Client: My target is an S24 family peptidase from Desulfovibrio, possibly just one domain of it.

Target sequence: FGLNPDWLKYGVGPLYLRTEKGYCPQEAPQALAETVACYGDDFTRSTVVDVYDMACVYTDEVPRPALSVSGRVPLPQAFLRPSLQVLRLRGQAMEPLLREGAYIGVDVEDLAPVSGRTYALFAPLEGVVVRQVFLDGPQQGYVLRAQSPDYPETSLDAALLQRRMLGRVVWAFQEV

Starting minibinder: SYAEEFERALEILAKLSREEREEMREAYRRELEEARRSGDGKGRAQRIYELKAMLFALNELEEREEAAQ

A model of the two together, with the target as the first chain:
Amino acid sequence: FGLNPDWLKYGVGPLYLRTEKGYCPQEAPQALAETVACYGDDFTRSTVVDVYDMACVYTDEVPRPALSVSGRVPLPQAFLRPSLQVLRLRGQAMEPLLREGAYIGVDVEDLAPVSGRTYALFAPLEGVVVRQVFLDGPQQGYVLRAQSPDYPETSLDAALLQRRMLGRVVWAFQEV
Amino acid sequence: SYAEEFERALEILAKLSREEREEMREAYRRELEEARRSGDGKGRAQRIYELKAMLFALNELEEREEAAQ
Repeated sequence: FGLNPDWLKYGVGPLYLRTEKGYCPQEAPQALAETVACYGDDFTRSTVVDVYDMACVYTDEVPRPALSVSGRVPLPQAFLRPSLQVLRLRGQAMEPLLREGAYIGVDVEDLAPVSGRTYALFAPLEGVVVRQVFLDGPQQGYVLRAQSPDYPETSLDAALLQRRMLGRVVWAFQEV
Repeated sequence: SYAEEFERALEILAKLSREEREEMREAYRRELEEARRSGDGKGRAQRIYELKAMLFALNELEEREEAAQ
């Protein structure tokens, strides 16, 4: 009775290597075999990634912002993206939805605002902030909304939003 | 605090001429475009973040100077 050891470890290849009739199909379509191979490796692995502080530091000689590493976290491979920046959320503006100290993934190439989605943005004197963005059709602009009632909404036109946009918050995880 | 560091950075940038700041802005824009084209290297998103933060500081200073006219 031959279970495929690669299937047991990685979920790749047929479930059975050798059986009598009714076994792993000898006529299995090539597409099925390719599909199983594609799913196995990425699904079960994680990668340790650096987590950066949301506020950068500017140097004194020629101001150059630099991000500090605030920690490391294992991240399932399926959550990695080509343009991913992982930050530790600072501030309470998105509480209770996102708590201070949450790890957030920001896609720095996902820049187009979609009403109701959450973005990281540069803000004067605050550094990077996280807000929901809503289209304000009558004003032909955007509203930045915090979840906390202690933080007032901000209105921006499209050009200013684009200049301040860092990227979309695509995931978060946090202790509760 | 970030606010104090940011204001200090703007004070340092304000000592440069406007021509020097524009050269700096153009260099950062070129580096940003290059970083976007370079593919999926480790640190690419961090580099994009840092370049955008530099451009944000330069843009903020320009907006303040225009508002003061």

Where does the binder sit?

Consultant: Its third helix lies across a largely hydrophobic target surface including Leu67, Phe122 and Leu166, flanked by Glu109 and Arg163. Its first helix covers the target's Tyr58 and Leu125. All structures and binding outcomes here are computer predictions, not measurements.

Client: How do the binder swaps A9I and E60A affect predicted binding?

Consultant: Negatively, and by a lot. Ile9, in the first helix, keeps the target's Tyr58 but loses Pro63, while Ala60, in the third, no longer reaches Pro124. Either loss could matter.

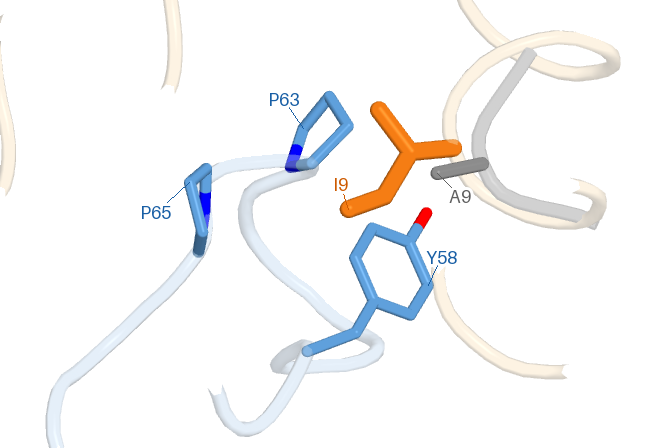
A9I near the target's Tyr58, Pro63 and Pro65, with the old side chain gray, the new one orange and target residues blue. In every panel, a dashed line is a polar contact in that particular model; the discussion ignores those that don't recur across predictions.

Client: Assess whether Y49Q with N59D damages binding.

Consultant: It doesn't; predicted binding improves, making this the running best. Both sit in the third helix. Gln49 gives up several of tyrosine's hydrophobic contacts but keeps the target's Leu67 and Leu166 and hydrogen-bonds to Gln85. Asp59 only grazes the target's Arg163, though its charge may suit that neighbor. Neither swap can take sole credit.

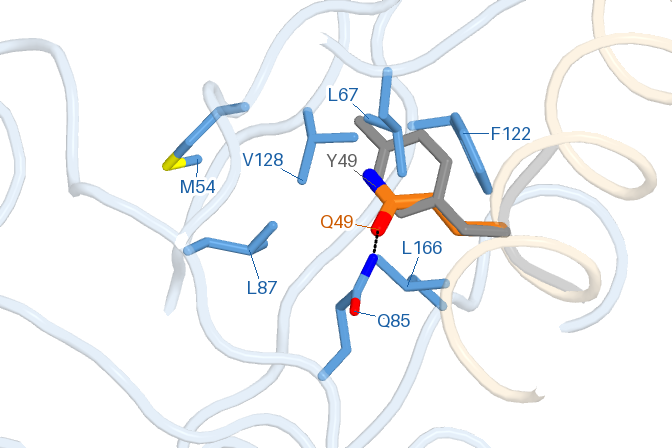
Y49Q among the target's Leu67, Gln85, Phe122 and Leu166.

Client: Does the L13V and E31Q variant lose or gain affinity against the running best?

Consultant: It loses much predicted affinity, with no reliable pose. Leu13 rests on the target's Pro63, which a shorter valine may miss. Glu31, in the second helix, only brushes the target's Arg64, so its role is unclear.

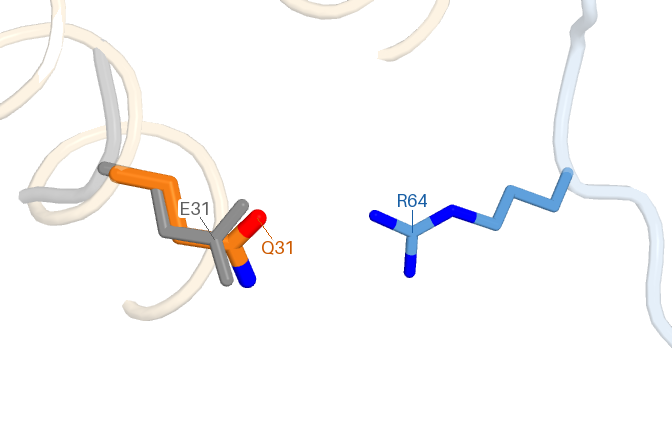
E31Q near the target's Arg64, with the variant overlaid on the earlier pose.

Client: Suppose I introduce Q49M and K52L. What happens?

Consultant: Predicted binding drops sharply. Met49 touches more hydrophobic target residues but cannot keep the hydrogen bond to Gln85. Leu52, a turn along, trades lysine's contact with the target's Phe122 and hydrogen bond to the Met165 backbone for packing against Leu166. Added greasiness apparently doesn't compensate.

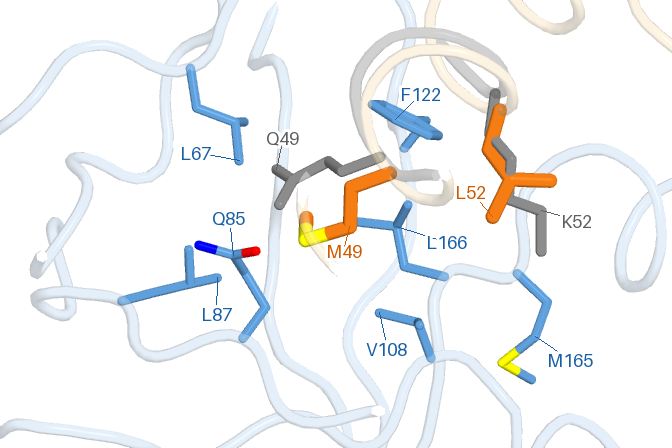
Q49M and K52L near the target's Gln85, Phe122, Met165 and Leu166.

Client: True or false: A53I with D59E would cost some binding.

Consultant: True, much predicted binding is lost, and no dependable pose emerges. Ala53 nestles against the target's Pro65 and Phe122, where branched isoleucine may not fit. Glu59 also lengthens the acid beside the target's Arg163, so the cause is uncertain.

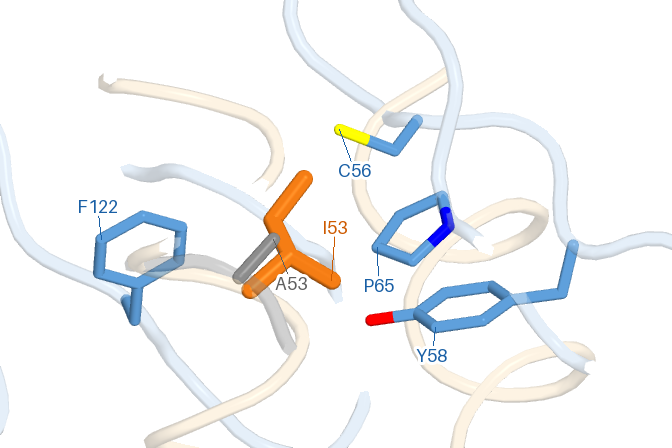
A53I near the target's Pro65 and Phe122, with the variant overlaid on the earlier pose.

Client: Would E5R with E63Q disrupt binding?

Consultant: No, predicted binding looks undisturbed. Arg5, in the first helix, settles against the target's Val57, which glutamate only skimmed. Gln63, late in the third, gives up a salt bridge to Arg163. These may offset each other; the running best stays.

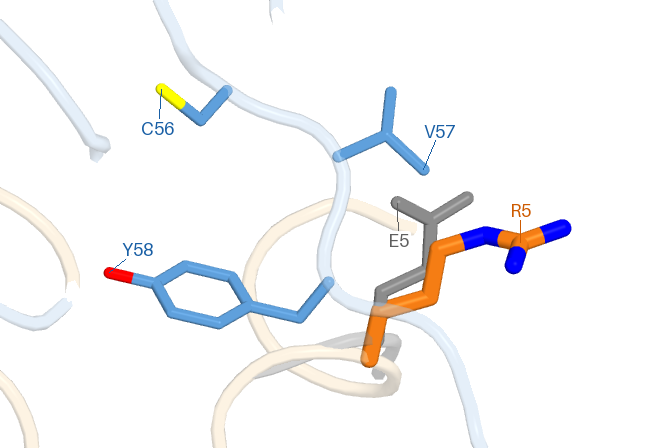
E5R beside the target's Cys56, Val57 and Tyr58.

Client: What's the predicted effect of D40F with Q49E, briefly?

Consultant: Strongly negative, and the binder adopts another pose. Loop residue 40 leaves the target's Pro82, and Glu49 holds no lasting contact. Burying a charge near the target's leucines is plausibly costly, though Phe40 may contribute.

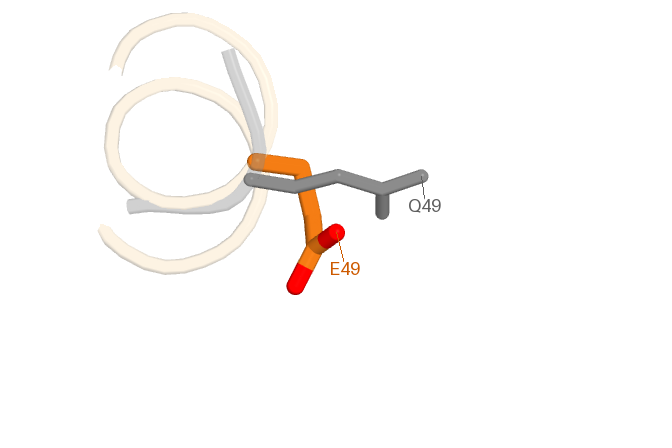
Q49E, with the old binder overlaid on the new pose and no target residue close enough to draw.

Client: Assess whether Y2S with L55Y harms binding.

Consultant: It does; predicted binding suffers badly, leaving no trustworthy pose. Tyr2 spans the target's Ala55, Tyr58 and Leu125 through Gly127, which little serine could hardly cover. Leu55 has no regular target contact, but tyrosine there might disturb the binder's fold.

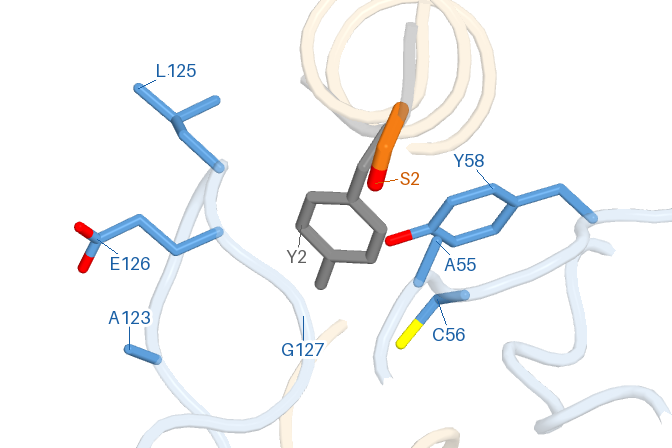
Y2S near the target's Ala55, Tyr58, Leu125, Glu126 and Gly127.

Client: Does Q49R with K52L gain or lose affinity?

Consultant: It loses predicted affinity. Arg49 retains the hydrogen bond to the target's Gln85 and adds backbone bonds, while Leu52 meets Phe122 and Leu166. However, the binder's Glu50 loses its bond to the target's Leu67 backbone. The drop is smaller than with Met49 beside the same leucine, suggesting position 49 values hydrogen bonding.

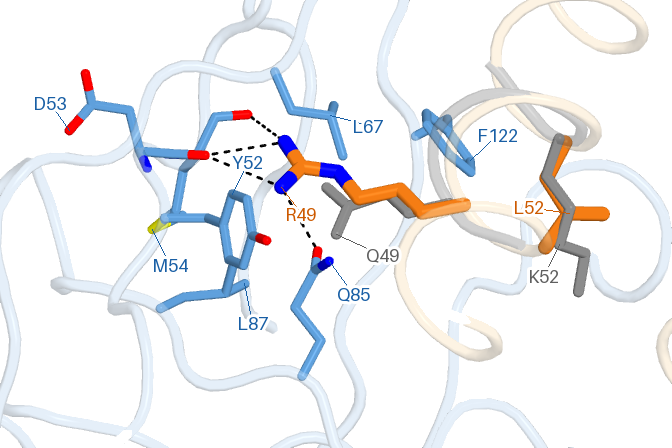
Q49R and K52L near the target's Asp53, Met54, Gln85 and Phe122.

Client: If I introduce F6W and R44A, what happens?

Consultant: Predicted binding falls steeply, with no credible pose. Tryptophan may crowd the target's Tyr58, where Phe6 packs, and alanine removes the third helix's salt bridge from Arg44 to the target's Glu109. Their effects can't be separated.

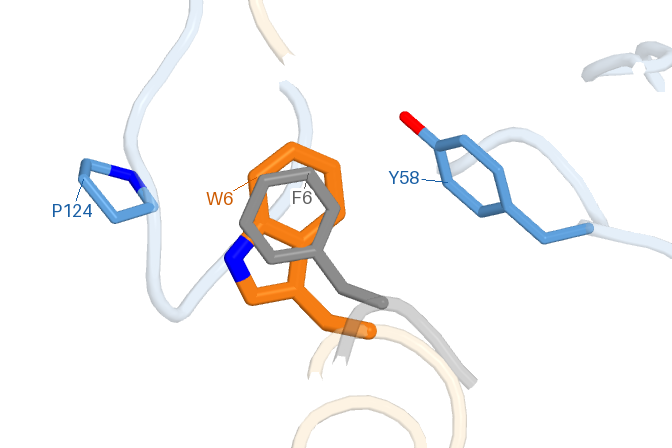
F6W near the target's Tyr58 and Pro124, with the variant overlaid on the earlier pose.

Client: True or false: E5Q with E60W would weaken binding.

Consultant: False; predicted binding is retained. Gln5 packs against the target's Val57 and Tyr58 and hydrogen-bonds to the latter's backbone. Trp60 keeps Pro124 and adds Arg164. The extra contacts bring no clear benefit, so neither swap is kept.

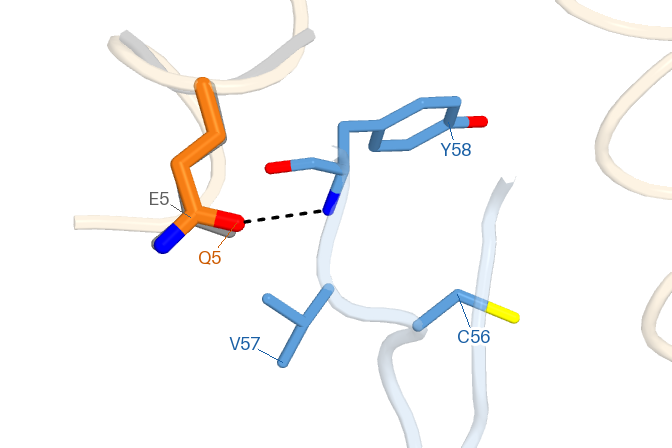
E5Q beside the target's Cys56, Val57 and Tyr58.

Client: Would E5S with K52L disrupt binding?

Consultant: No, it enhances predicted binding and becomes the running best. Ser5 hydrogen-bonds to the target's Tyr58 backbone, and Leu52 exchanges lysine's bond to Met165 for hydrophobic packing against both Phe122 and Leu166. Gln5 made similar contacts without a gain, and both earlier Leu52 variants also replaced Gln49, so the combination may matter.

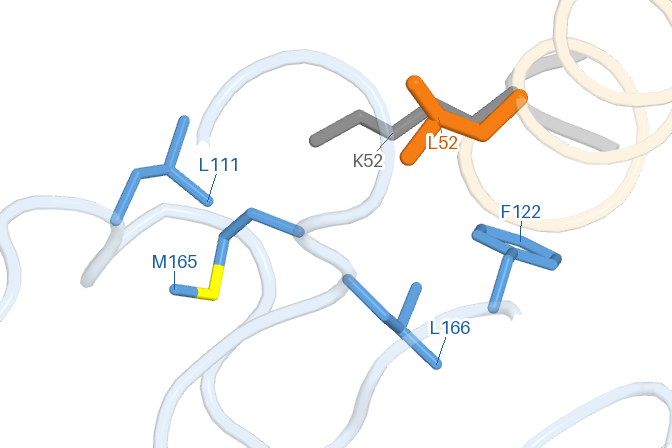
K52L among the target's Leu111, Phe122, Met165 and Leu166.

Client: What's the predicted effect of F56I with E63D?

Consultant: Negative. In the third helix, Ile56 loses the ring's contact with the target's Ala123, and the shorter Asp63 lets go of Arg163. Since the Gln63 variant tolerated losing that salt bridge, I suspect position 56, without proof.

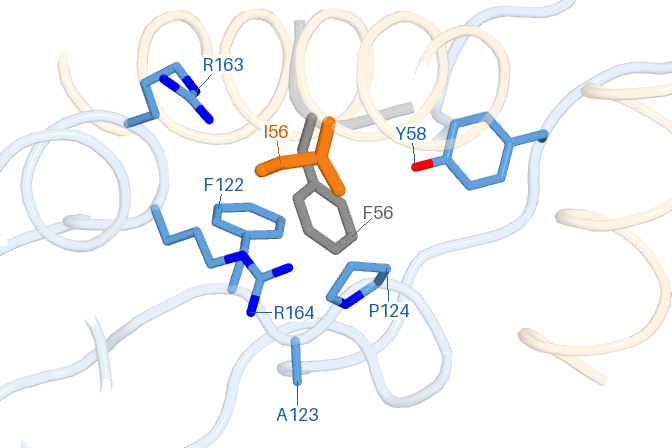
F56I near the target's Phe122, Ala123, Pro124 and Arg164.

Client: Assess whether Q46E with A53V damages binding.

Consultant: It does; predicted binding suffers heavily, and no convincing pose remains. Gln46 hydrogen-bonds to the target's Tyr52 and lies against Leu67, perhaps a poor place for charge. Valine, like isoleucine earlier, may overfill the space around the binder's Ala53.

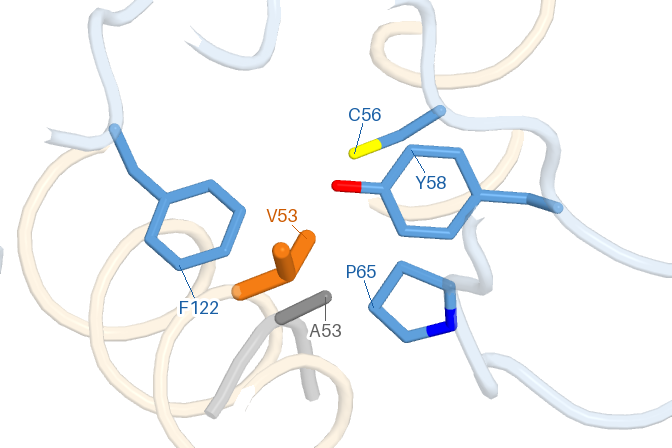
A53V near the target's Cys56, Tyr58, Pro65 and Phe122, with the variant overlaid on the earlier pose.

Client: Does D40L with R44Y lose or gain affinity?

Consultant: It loses substantial predicted affinity. Leu40 still touches the target's Pro82, but Tyr44 offers Glu109 a neutral hydrogen bond in place of a salt bridge. Losing that charge pairing may hurt, and the first helix also sheds contacts with the target's Tyr58.

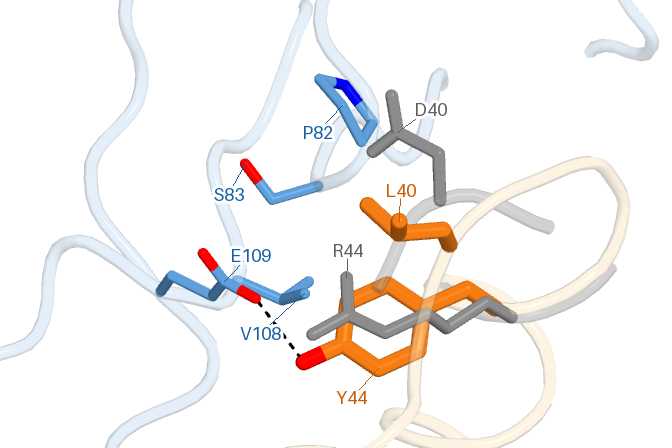
R44Y and D40L near the target's Pro82, Ser83 and Glu109.

Client: Suppose I introduce F56E and A57L. What happens?

Consultant: Predicted binding decreases greatly, and the pose shifts. Glu56 abandons the ring's patch around the target's Phe122 and Pro124, while residue 57 moves from the target's Tyr58 to Leu125. Charge probably suits that patch poorly, though leucine's bulk could also push the helix aside.

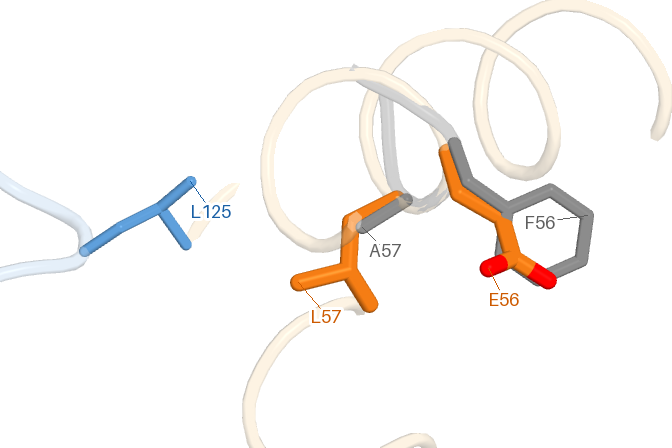
F56E and A57L with the target's Leu125, the old binder overlaid on the new pose.

Client: True or false: R44K with D59P would cost some binding.

Consultant: True, predicted binding declines. Lys44 preserves the salt bridge to the target's Glu109 and hydrogen-bonds to Ser83. Pro59 loses the salt bridge that Asp59 makes with the target's Arg163 in the running best, and proline strains helices, making it the likelier cause.

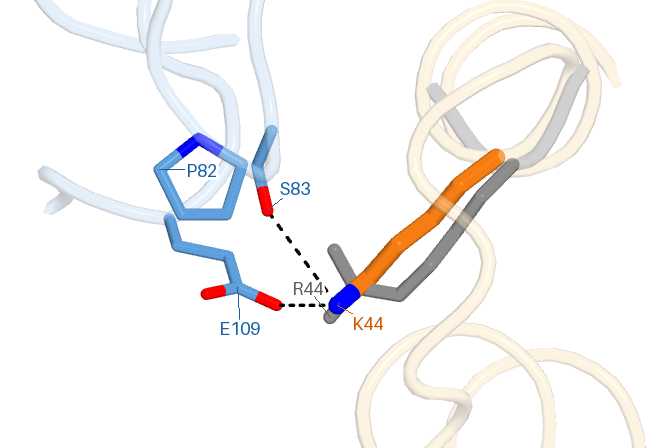
R44K near the target's Pro82, Ser83 and Glu109.

Client: Which design comes out best overall?

Consultant: The one carrying E5S, Y49Q, K52L and N59D. Its predicted binding is far better than the start's, with a confidently modelled interface.

Final sequence: SYAESFERALEILAKLSREEREEMREAYRRELEEARRSGDGKGRAQRIQELLAMLFALDELEEREEAAQ

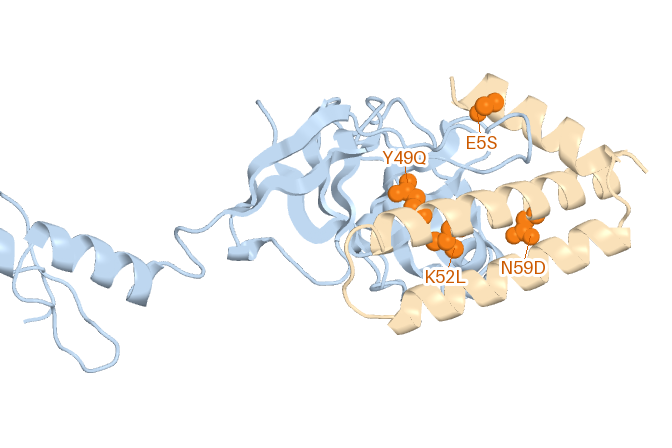
The final complex, target pale blue and binder pale orange, with side chains that differ from the start as orange spheres.

Client: So what does this target want from a binder?

Consultant: The swaps came in pairs, so individual preferences are inferences. The predictions favor aromatic binder residues at 2, 6 and 56, covering the target's Tyr58 and its Phe122 to Gly127 stretch. They favor neutral hydrogen bonders Gln46 and Gln49 facing the target's Tyr52 and Gln85, with Leu52 against Phe122 and Leu166 and Ser5 by the Tyr58 backbone. At the edges, they favor a positive residue at 44 for the target's Glu109 and aspartate at 59 for Arg163.

They weigh against enlarging the binder's alanines at 9, 53 and 57, putting acids at 46, 49 or 56, and placing proline within the third helix.